# Reading a nanobody interface with a Comamonadaceae ABM domain

Let's begin with our starting design, a 125-residue nanobody. In its model, CDR3 lies across the strands and a helical stretch of the target, an ABM domain-containing protein from Comamonadaceae. All the structures and binding effects we will discuss are computed estimates, untested by experiment.

The target: MRAVMVRYRVKPEMAAENERLVRAVYAELQAVKPAGLSYQTHKLADGVSFVHVAMYGDGVLESPLPGLTAFKAFTADIKARCDELPVTQELQPIGFFSSLS

The starting nanobody: QVQLVESGGGSVQAGGSLRLSCAASGYTSRIRAMGWFRQAPGKEREGVAALSTGSGNPYYADSVKGRFTVSLDNAKNTVYLQMNSLKPEDTALYYCAAQGYVAWGFLEEVFYKYWGQGTQVTVSA

This is the structural model for those sequences.
Amino acid sequence: MRAVMVRYRVKPEMAAENERLVRAVYAELQAVKPAGLSYQTHKLADGVSFVHVAMYGDGVLESPLPGLTAFKAFTADIKARCDELPVTQELQPIGFFSSLS
Amino acid sequence: QVQLVESGGGSVQAGGSLRLSCAASGYTSRIRAMGWFRQAPGKEREGVAALSTGSGNPYYADSVKGRFTVSLDNAKNTVYLQMNSLKPEDTALYYCAAQGYVAWGFLEEVFYKYWGQGTQVTVSA
């Protein structure tokens, strides 16, 4: 299992647009339900910084995210939305727990 | 800690072909995507073609679809760009690039961590 984090900060006037684009990704994920992916996005308290965490099960050679129409729209022109460009970091998974409410 | 070296640039007449190569060396086990970008004089750098190193799935800019083919030799960590039916508007400095931990936005330069020095392609009318 592998994990990655992507963090960036958008221009204040682009925060609503960035969130709209991300919400469209999650709508598509709910329809497609790709296997072997755990994915979450958080907006930080400053209202303009975003963190994405993706985890991939063993044997998942390629992320399903780039194949989604909404993800292509989200990543298109992301440079123009940002005050701080995306920084990617590999994570070592040390624990995972989730329960539905 | 990853070096990218391009080769194969040069001058050709319109309608001609060139094949670019880019060899990756160093800490290459974390490369998730490799691709080609280009910058013409006075223009912004743009994505041309890229692929996932996992699945090999290619991605192309609309301006080059049907004319350019990207491919990967995983054993050599080398990506190729076959450029056919070249036009004067393809004249540019061509860069090889690689994404480290992610394969996001294959034609979006902001996700590429490692860059080569560039190789010139000139297409005369």
């Amino acid at each position: 299992m592998r994990a990655v984090m992507v963090r960036y900060r958008v221009k204040p006037e682009m925060a609503a647009e960035n969130e709209r684009l991300v919400r469209a990704v999650y709508a598509e994920l709910q329809a497609v339900k790709p296997a072997g992916l755990s994915y979450q996005t958080h907006k930080l308290a400053d209202g303009v910084s975003f963190v994405h965490v993706a985890m991939y099960g063993d044997g998942v050679l390629e992320s399903p995210l780039p194949g989604l129409t909404a993800f292509k729209a989200f990543t298109a022109d992301i440079k123009a939305r940002c005050d701080e460009l995306p920084v990617t970091q590999e994570l070592q998974p040390i624990g995972f727990f989730s329960s539905l409410s | 800690q990853v070096q990218l070296v391009e080769s194969g640039g040069g001058s050709v007449q319109a309608g001609g072909s060139l094949r670019l190569s880019c060899a990756a060396s160093g800490y290459t086990s974390r490369i998730r995507a490799m691709g080609w970008f280009r910058q013409a004089p006075g223009k912004e750098r743009e994505g041309v073609a890229a692929l996932s190193t996992g699945s090999g799935n290619p991605y192309y800019a609309d301006s080059v679809k049907g004319r350019f083919t990207v491919s990967l030799d995983n054993a050599k960590n080398t990506v190729y760009l076959q450029m056919n039916s070249l036009k004067p508007e393809d004249t540019a400095l061509y860069y090889c690039a690689a994404q480290g931990y992610v394969a996001w936005g294959f034609l979006e330069e902001v996700f590429y961590k490692y860059w080569g020095q560039g190789t010139q392609v000139t297409v005369s009318a």

Numbering runs sequentially along each chain, without an antibody scheme. In CDR3, W104 nestles among target V6, H52, F71 and F74, while F111 rests on target T75, I78 and P86. CDR2 hydrogen-bonds to target E62, and binder R30 and E109 form salt bridges with target E90 and K79, respectively. Each round makes substitutions in the working design, the best nanobody so far.

## 1. Y59→V + E109→L

With Y59→V + E109→L, predicted binding deteriorates sharply. Y59, in CDR2, only grazes target E62 and P66, but E109 pairs with target K79, and leucine cannot replace that charge. The variant has no reliable pose, so we cannot apportion blame.

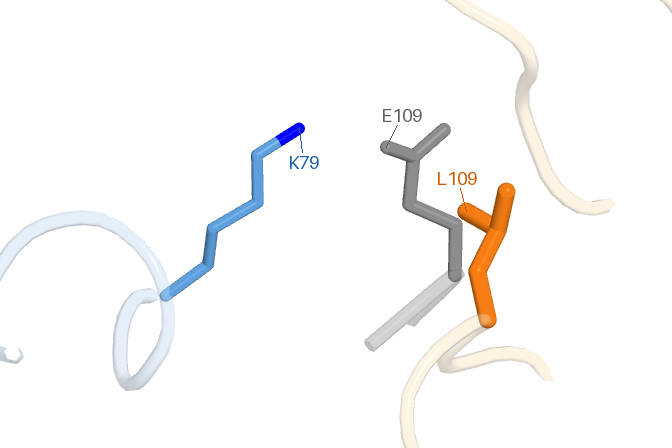
E109→L beside target K79, with the old side chain gray, the new one orange and target residues blue. Throughout, dashed lines are the polar contacts of just the one model drawn; only those that persist from model to model count as bonds in the text.

## 2. S55→P + V110→L

For S55→P + V110→L, modeled binding comes out far weaker. Proline removes the CDR2 hydroxyl available to target E62, and leucine adds bulk where valine sits against target K79, L85 and P86. Either could matter, and the model cannot place this variant with confidence.

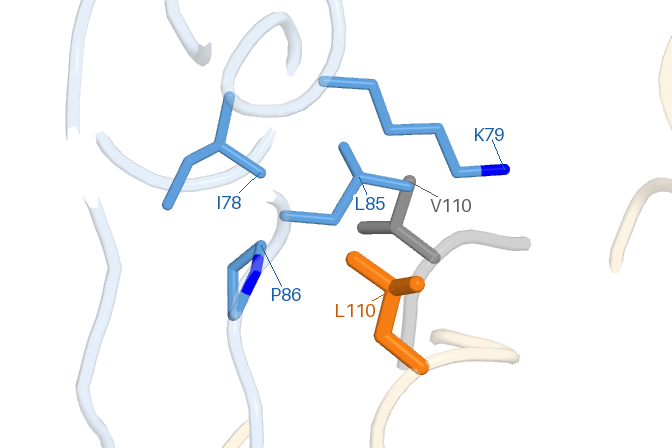
V110→L with target I78, K79, L85 and P86.

## 3. S52→R + E108→R

S52→R + E108→R versus the working design: predicted to be weaker. R52 trades a hydrogen bond to target E62 for a salt bridge and reaches the backbone of target S63. R108 hydrogen-bonds to the backbone of target A76. These look attractive, but S55 stops packing on target E62 and V110 leaves target K79, so the new contacts may displace useful ones.

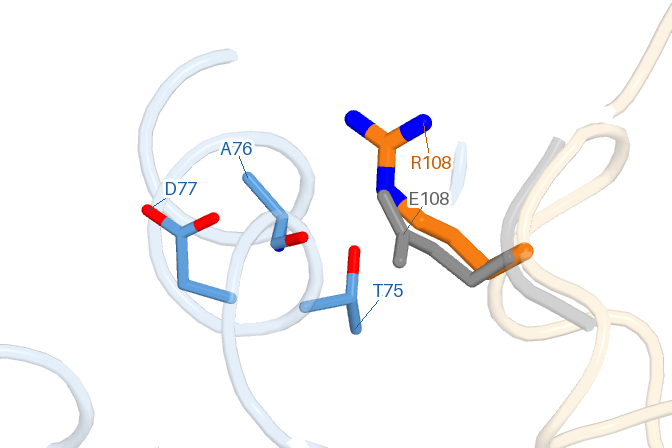
E108→R with target T75, A76 and D77.

## 4. S52→A + E108→D

For the S52→A + E108→D variant, predicted affinity declines. Both side chains shrink: alanine gives up the hydrogen bond to target E62, and aspartate only brushes target T75, where glutamate lay against T75 and A76. Lost reach is a plausible cause, though neighboring contacts also rearrange.

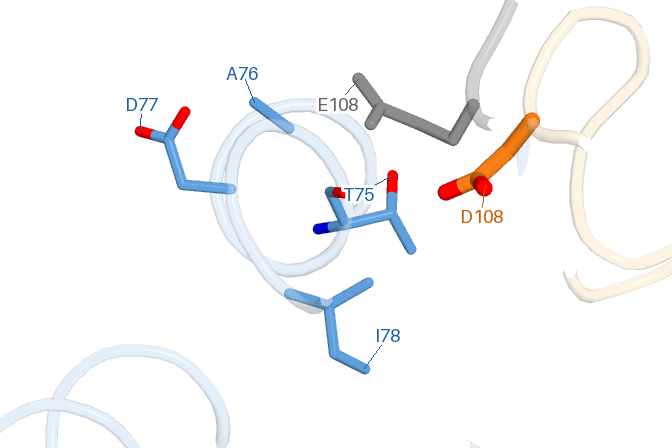
E108→D with target T75, A76, D77 and I78.

## 5. S52→H + F111→K

With S52→H + F111→K, computed binding falls steeply. Histidine puts a ring where serine meets target E62, and lysine brings a charge to the largely nonpolar patch of target T75, I78 and P86. Both could be awkward, but no dependable pose emerges to tell us.

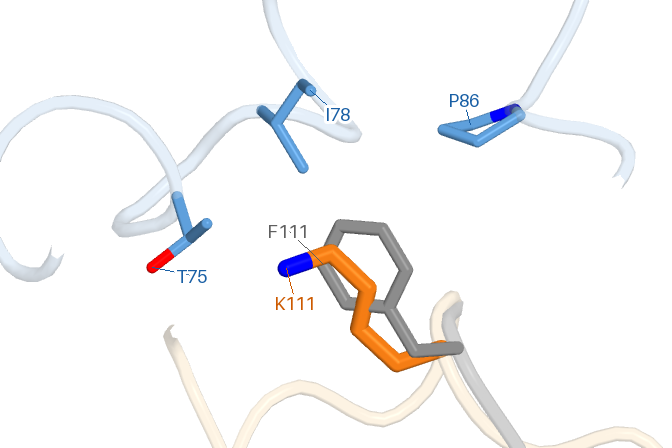
F111→K, laid onto the earlier design's pose, with target T75, I78 and P86.

## 6. V102→D + G105→N

With V102→D + G105→N, binding is predicted to come out stronger. Valine rested on target V4 and T88. Aspartate instead forms a salt bridge with target R2 and lies against target Y56 and S63. Asparagine supplies a side chain where glycine had none, packing and hydrogen-bonding with target T75.

Binder W104 also reaches target Y8, although S52 loses its hydrogen bond and E108 loosens. The new polar pairings probably outweigh those losses, and we carry both substitutions forward.

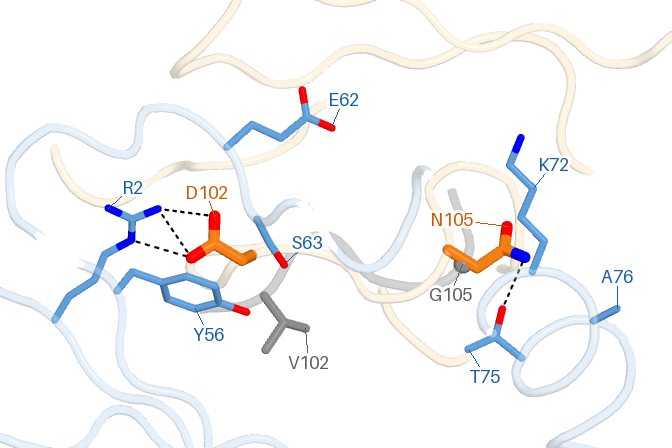
V102→D + G105→N with target R2, Y56, S63 and T75.

## 7. D102→P + V110→G

D102→P + V110→G against the new working design: much weaker in the prediction. Proline cannot pair with target R2, and glycine has no side chain to rest on target L85. Both may also disturb the shape of CDR3, but the pose is too uncertain to say.

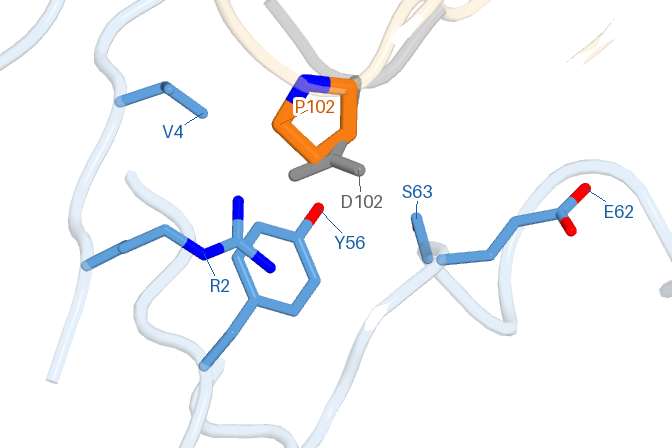
D102→P with target R2, V4, Y56, E62 and S63.

## 8. R30→Y + D102→N

For R30→Y + D102→N, modeled affinity drops. Tyrosine in CDR1 only skims target E90, arginine's former partner. Neutral N102 leaves target R2 for V4 and T88, hydrogen-bonding to the latter. Binder E44 picks up a salt bridge with target K79, but that apparently cannot repay the lost charge pairs.

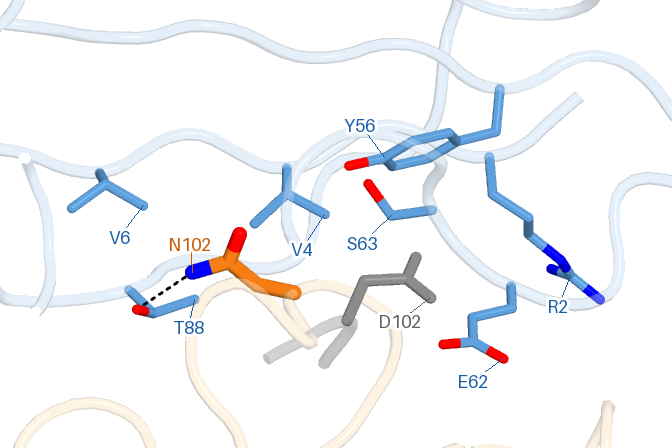
D102→N with target R2, V4, Y56, S63 and T88.

## 9. Y101→L + F111→I

With Y101→L + F111→I, predicted binding deteriorates. Leucine keeps tyrosine's contacts with target V4, T88, Q89 and E90 on the strands. Isoleucine, however, loses hold of target I78 and P86, and binder W104 and N105 each shed a contact. That casts suspicion on position 111, without isolating it.

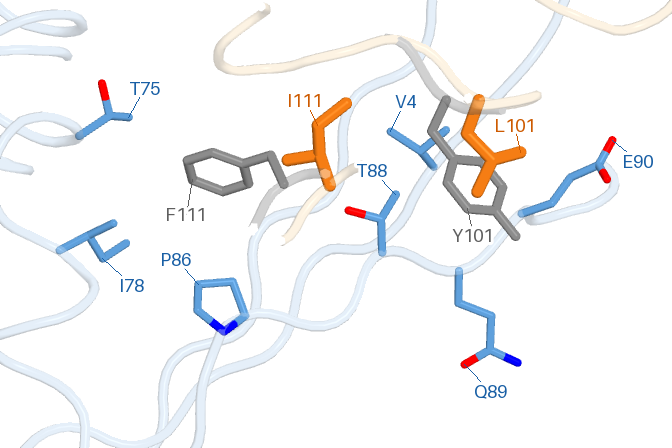
Y101→L + F111→I with target V4, I78, P86, T88, Q89 and E90.

## 10. F106→Y + E108→R

For F106→Y + E108→R, computed binding comes out stronger. Tyrosine keeps the ring on target P66 and adds a hydroxyl that bonds to target E62. Where glutamate had only a glancing contact, arginine packs on target A76 and hydrogen-bonds to its backbone.

Arginine did this in round 3 too, with a different companion and a predicted loss, so we cannot credit it alone. Both substitutions join the working design.

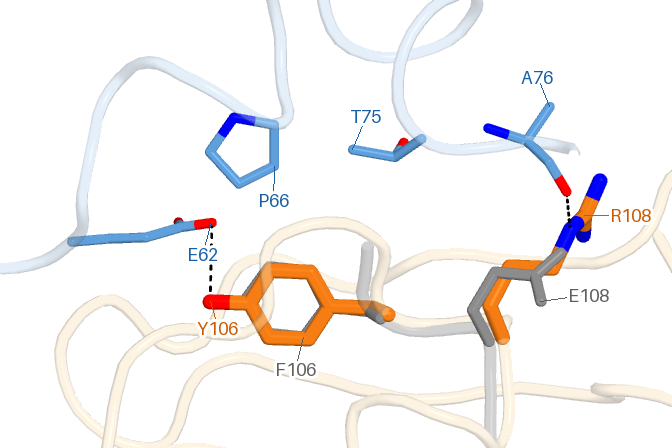
F106→Y + E108→R with target E62, P66, T75 and A76.

## 11. G54→R + R108→D

G54→R + R108→D versus the working design: weaker, as modeled. R54 gives CDR2 some packing on target L61, which glycine hardly reached. But short, acidic D108 abandons target A76, and binder N105 and F111 lose interactions with target T75. As in round 4, aspartate seems poorly suited to this helix.

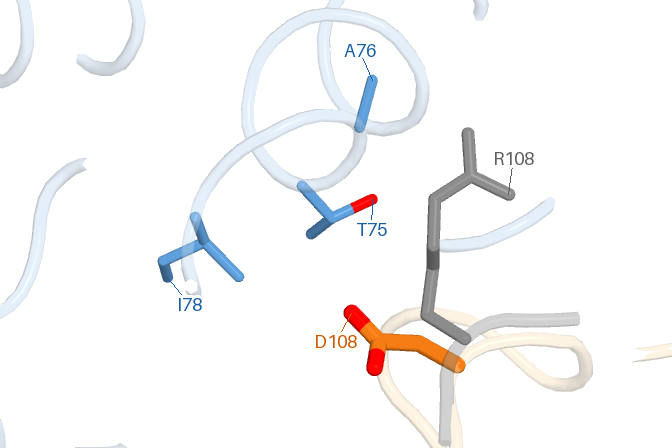
R108→D with target T75, A76 and I78.

## 12. G54→F + N105→Q

For the G54→F + N105→Q variant, predicted affinity declines sharply. Phenylalanine settles on target L61. Glutamine keeps asparagine's interactions with target T75 and adds a backbone hydrogen bond, while R108 stops packing on target A76. These contacts don't explain so large a drop. Position 54 may need glycine's flexibility, but that is conjecture.

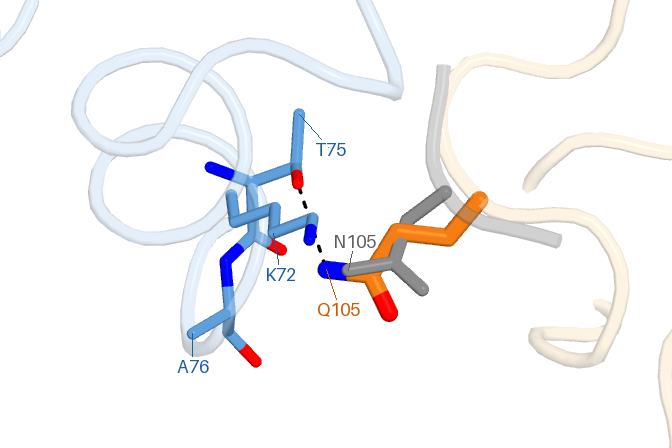
N105→Q with target K72, T75 and A76.

## 13. S52→A + Y101→L

With S52→A + Y101→L, predicted binding stays about the same. Alanine packs on target E62 as serine now does. Leucine covers target T88, Q89 and E90, where tyrosine had retreated to T88 alone, but Y106 loses its hydrogen bond to target E62. Gain and loss may cancel, and we keep the working design.

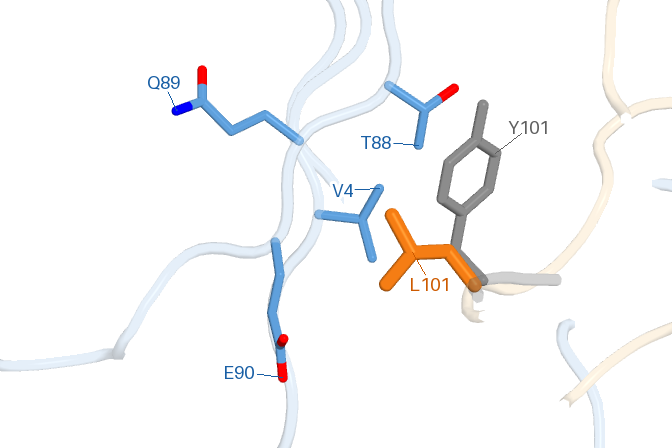
Y101→L with target V4, T88, Q89 and E90.

## 14. S55→T + Y101→L

For S55→T + Y101→L, modeled binding comes out stronger. Threonine preserves the hydrogen bond to target E62 and, with its extra methyl group, also packs on target L61. Leucine again spreads over target T88, Q89 and E90. Binder D102 regains target Y56, though R32 and D102 lose hydrogen bonds to the target backbone.

Because leucine also appeared in the previous round's tie, its companion seems to matter. We carry both substitutions forward.

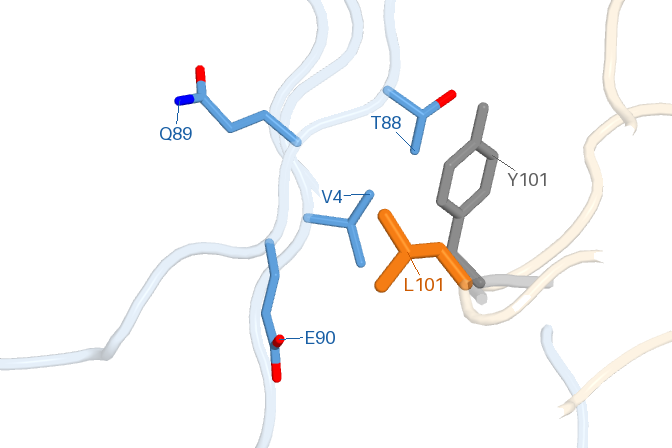
Y101→L with target V4, T88, Q89 and E90.

## 15. N57→G + Y106→L

N57→G + Y106→L versus the working design: predicted to be far weaker. Both original side chains hydrogen-bond to target E62, and neither replacement can. Leucine also removes the ring lying on target P66. No trustworthy pose results, so this explanation rests on the earlier structure.

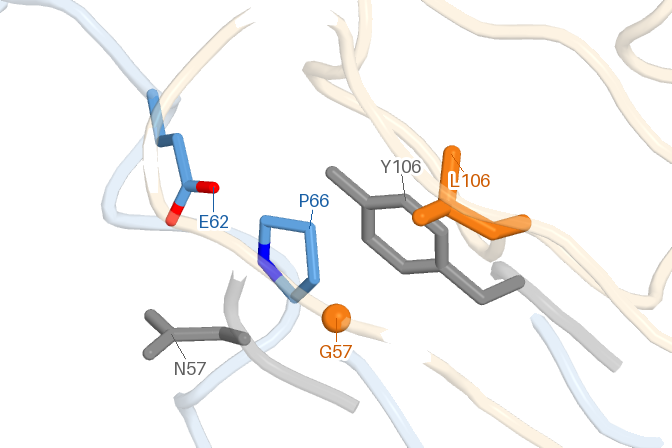
Y106→L + N57→G with target E62 and P66.

## 16. R30→Y + L101→K

For R30→Y + L101→K, computed affinity declines steeply. Tyrosine forfeits the salt bridge to target E90 and finds no lasting contact. You might expect lysine to take over that pairing, but it keeps only target T88 and Q89. Losing both contacts with target E90 is a plausible cause.

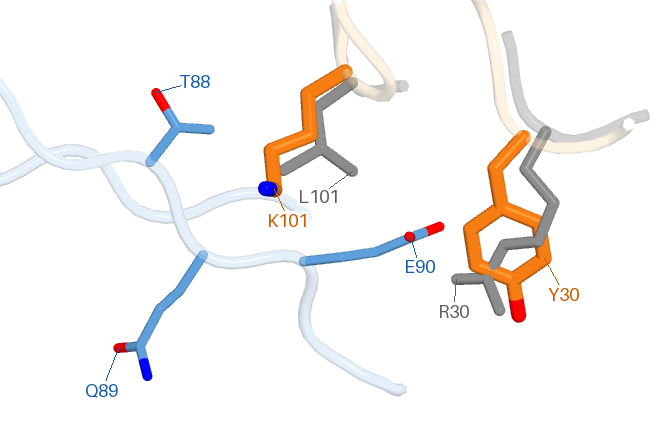
L101→K + R30→Y with target T88, Q89 and E90.

## 17. R32→W + N57→Y

With R32→W + N57→Y, predicted binding deteriorates markedly. Tryptophan in CDR1 still packs on target R2 and removes a pairing of like charges, which sounds helpful. But tyrosine loses asparagine's hydrogen bond to target E62, and D102 slips off target Y56. The missing bond or the added bulk may dominate.

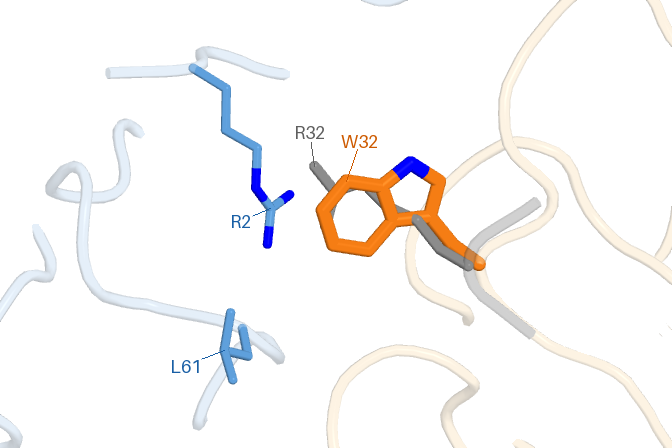
R32→W with target R2 and L61.

## 18. D102→Y + Y106→G

For D102→Y + Y106→G, modeled binding comes out much weaker. A large neutral ring replaces the partner of target R2, while glycine strips away the side chain joining target E62 and P66. The model finds no convincing pose, perhaps because both supports disappear together.

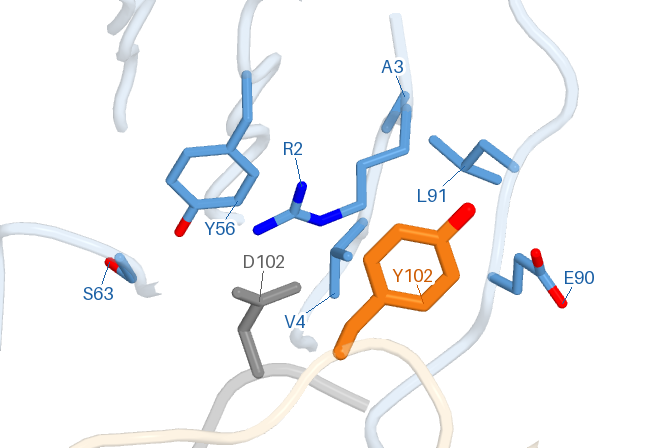
D102→Y, laid onto the earlier design's pose, with target R2, V4, Y56 and S63.

## 19. R32→N + W104→Y

R32→N + W104→Y versus the working design: weaker in the prediction. Asparagine escapes the like charge of target R2 but makes no stable contact. Tyrosine keeps target V6 and F71 and gains V4 and L65, yet gives up Y8, H52, F74, T75 and I78. The smaller ring probably fills this pocket less completely.

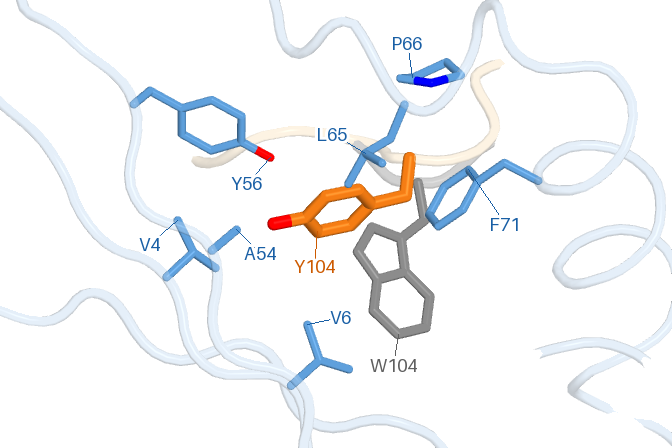
W104→Y with target V4, V6, L65 and F71.

## The resulting design

The best design is the one from round 14: QVQLVESGGGSVQAGGSLRLSCAASGYTSRIRAMGWFRQAPGKEREGVAALSTGTGNPYYADSVKGRFTVSLDNAKNTVYLQMNSLKPEDTALYYCAAQGLDAWNYLREVFYKYWGQGTQVTVSA

It carries S55→T + Y101→L + V102→D + G105→N + F106→Y + E108→R. Its interface is modeled with confidence, and its predicted binding is far stronger than the starting design's.

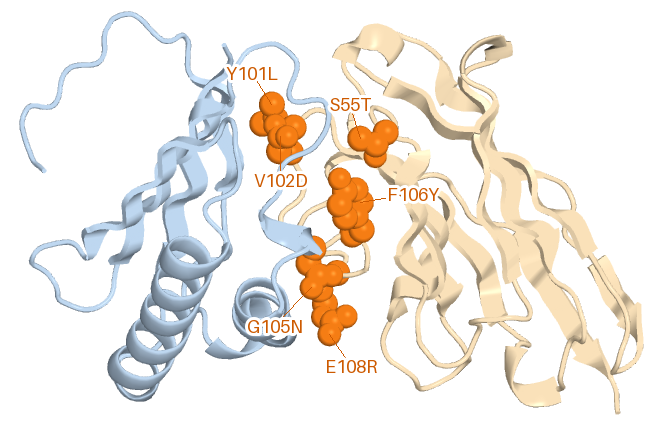
The final complex, with the target pale blue, the binder pale orange and side chains that differ from the start as orange spheres.

## What this target wants

Since substitutions came in pairs, our lessons for single positions are inferences. The predictions favor large aromatics at the center: binder W104 between the target's strands and helix, and F111 on target I78 and P86. Nearby, they favor modest nonpolar side chains, L101 along target T88 to E90 and V110 on target L85.

Around that core, they favor matched charges, with binder R30, D102 and E109 facing target E90, R2 and K79, respectively. Target E62 is best served by hydrogen-bond donors, here binder T55, N57, Y59 and Y106. Along the helix, binder N105 suits target T75, and R108 reaches the backbone of target A76.

The predictions disfavor breaking those salt bridges, removing donors around target E62, shrinking the central aromatics, and placing aspartate at binder position 108. They also argue against bulk at binder positions 52 and 54, even when it makes a new contact.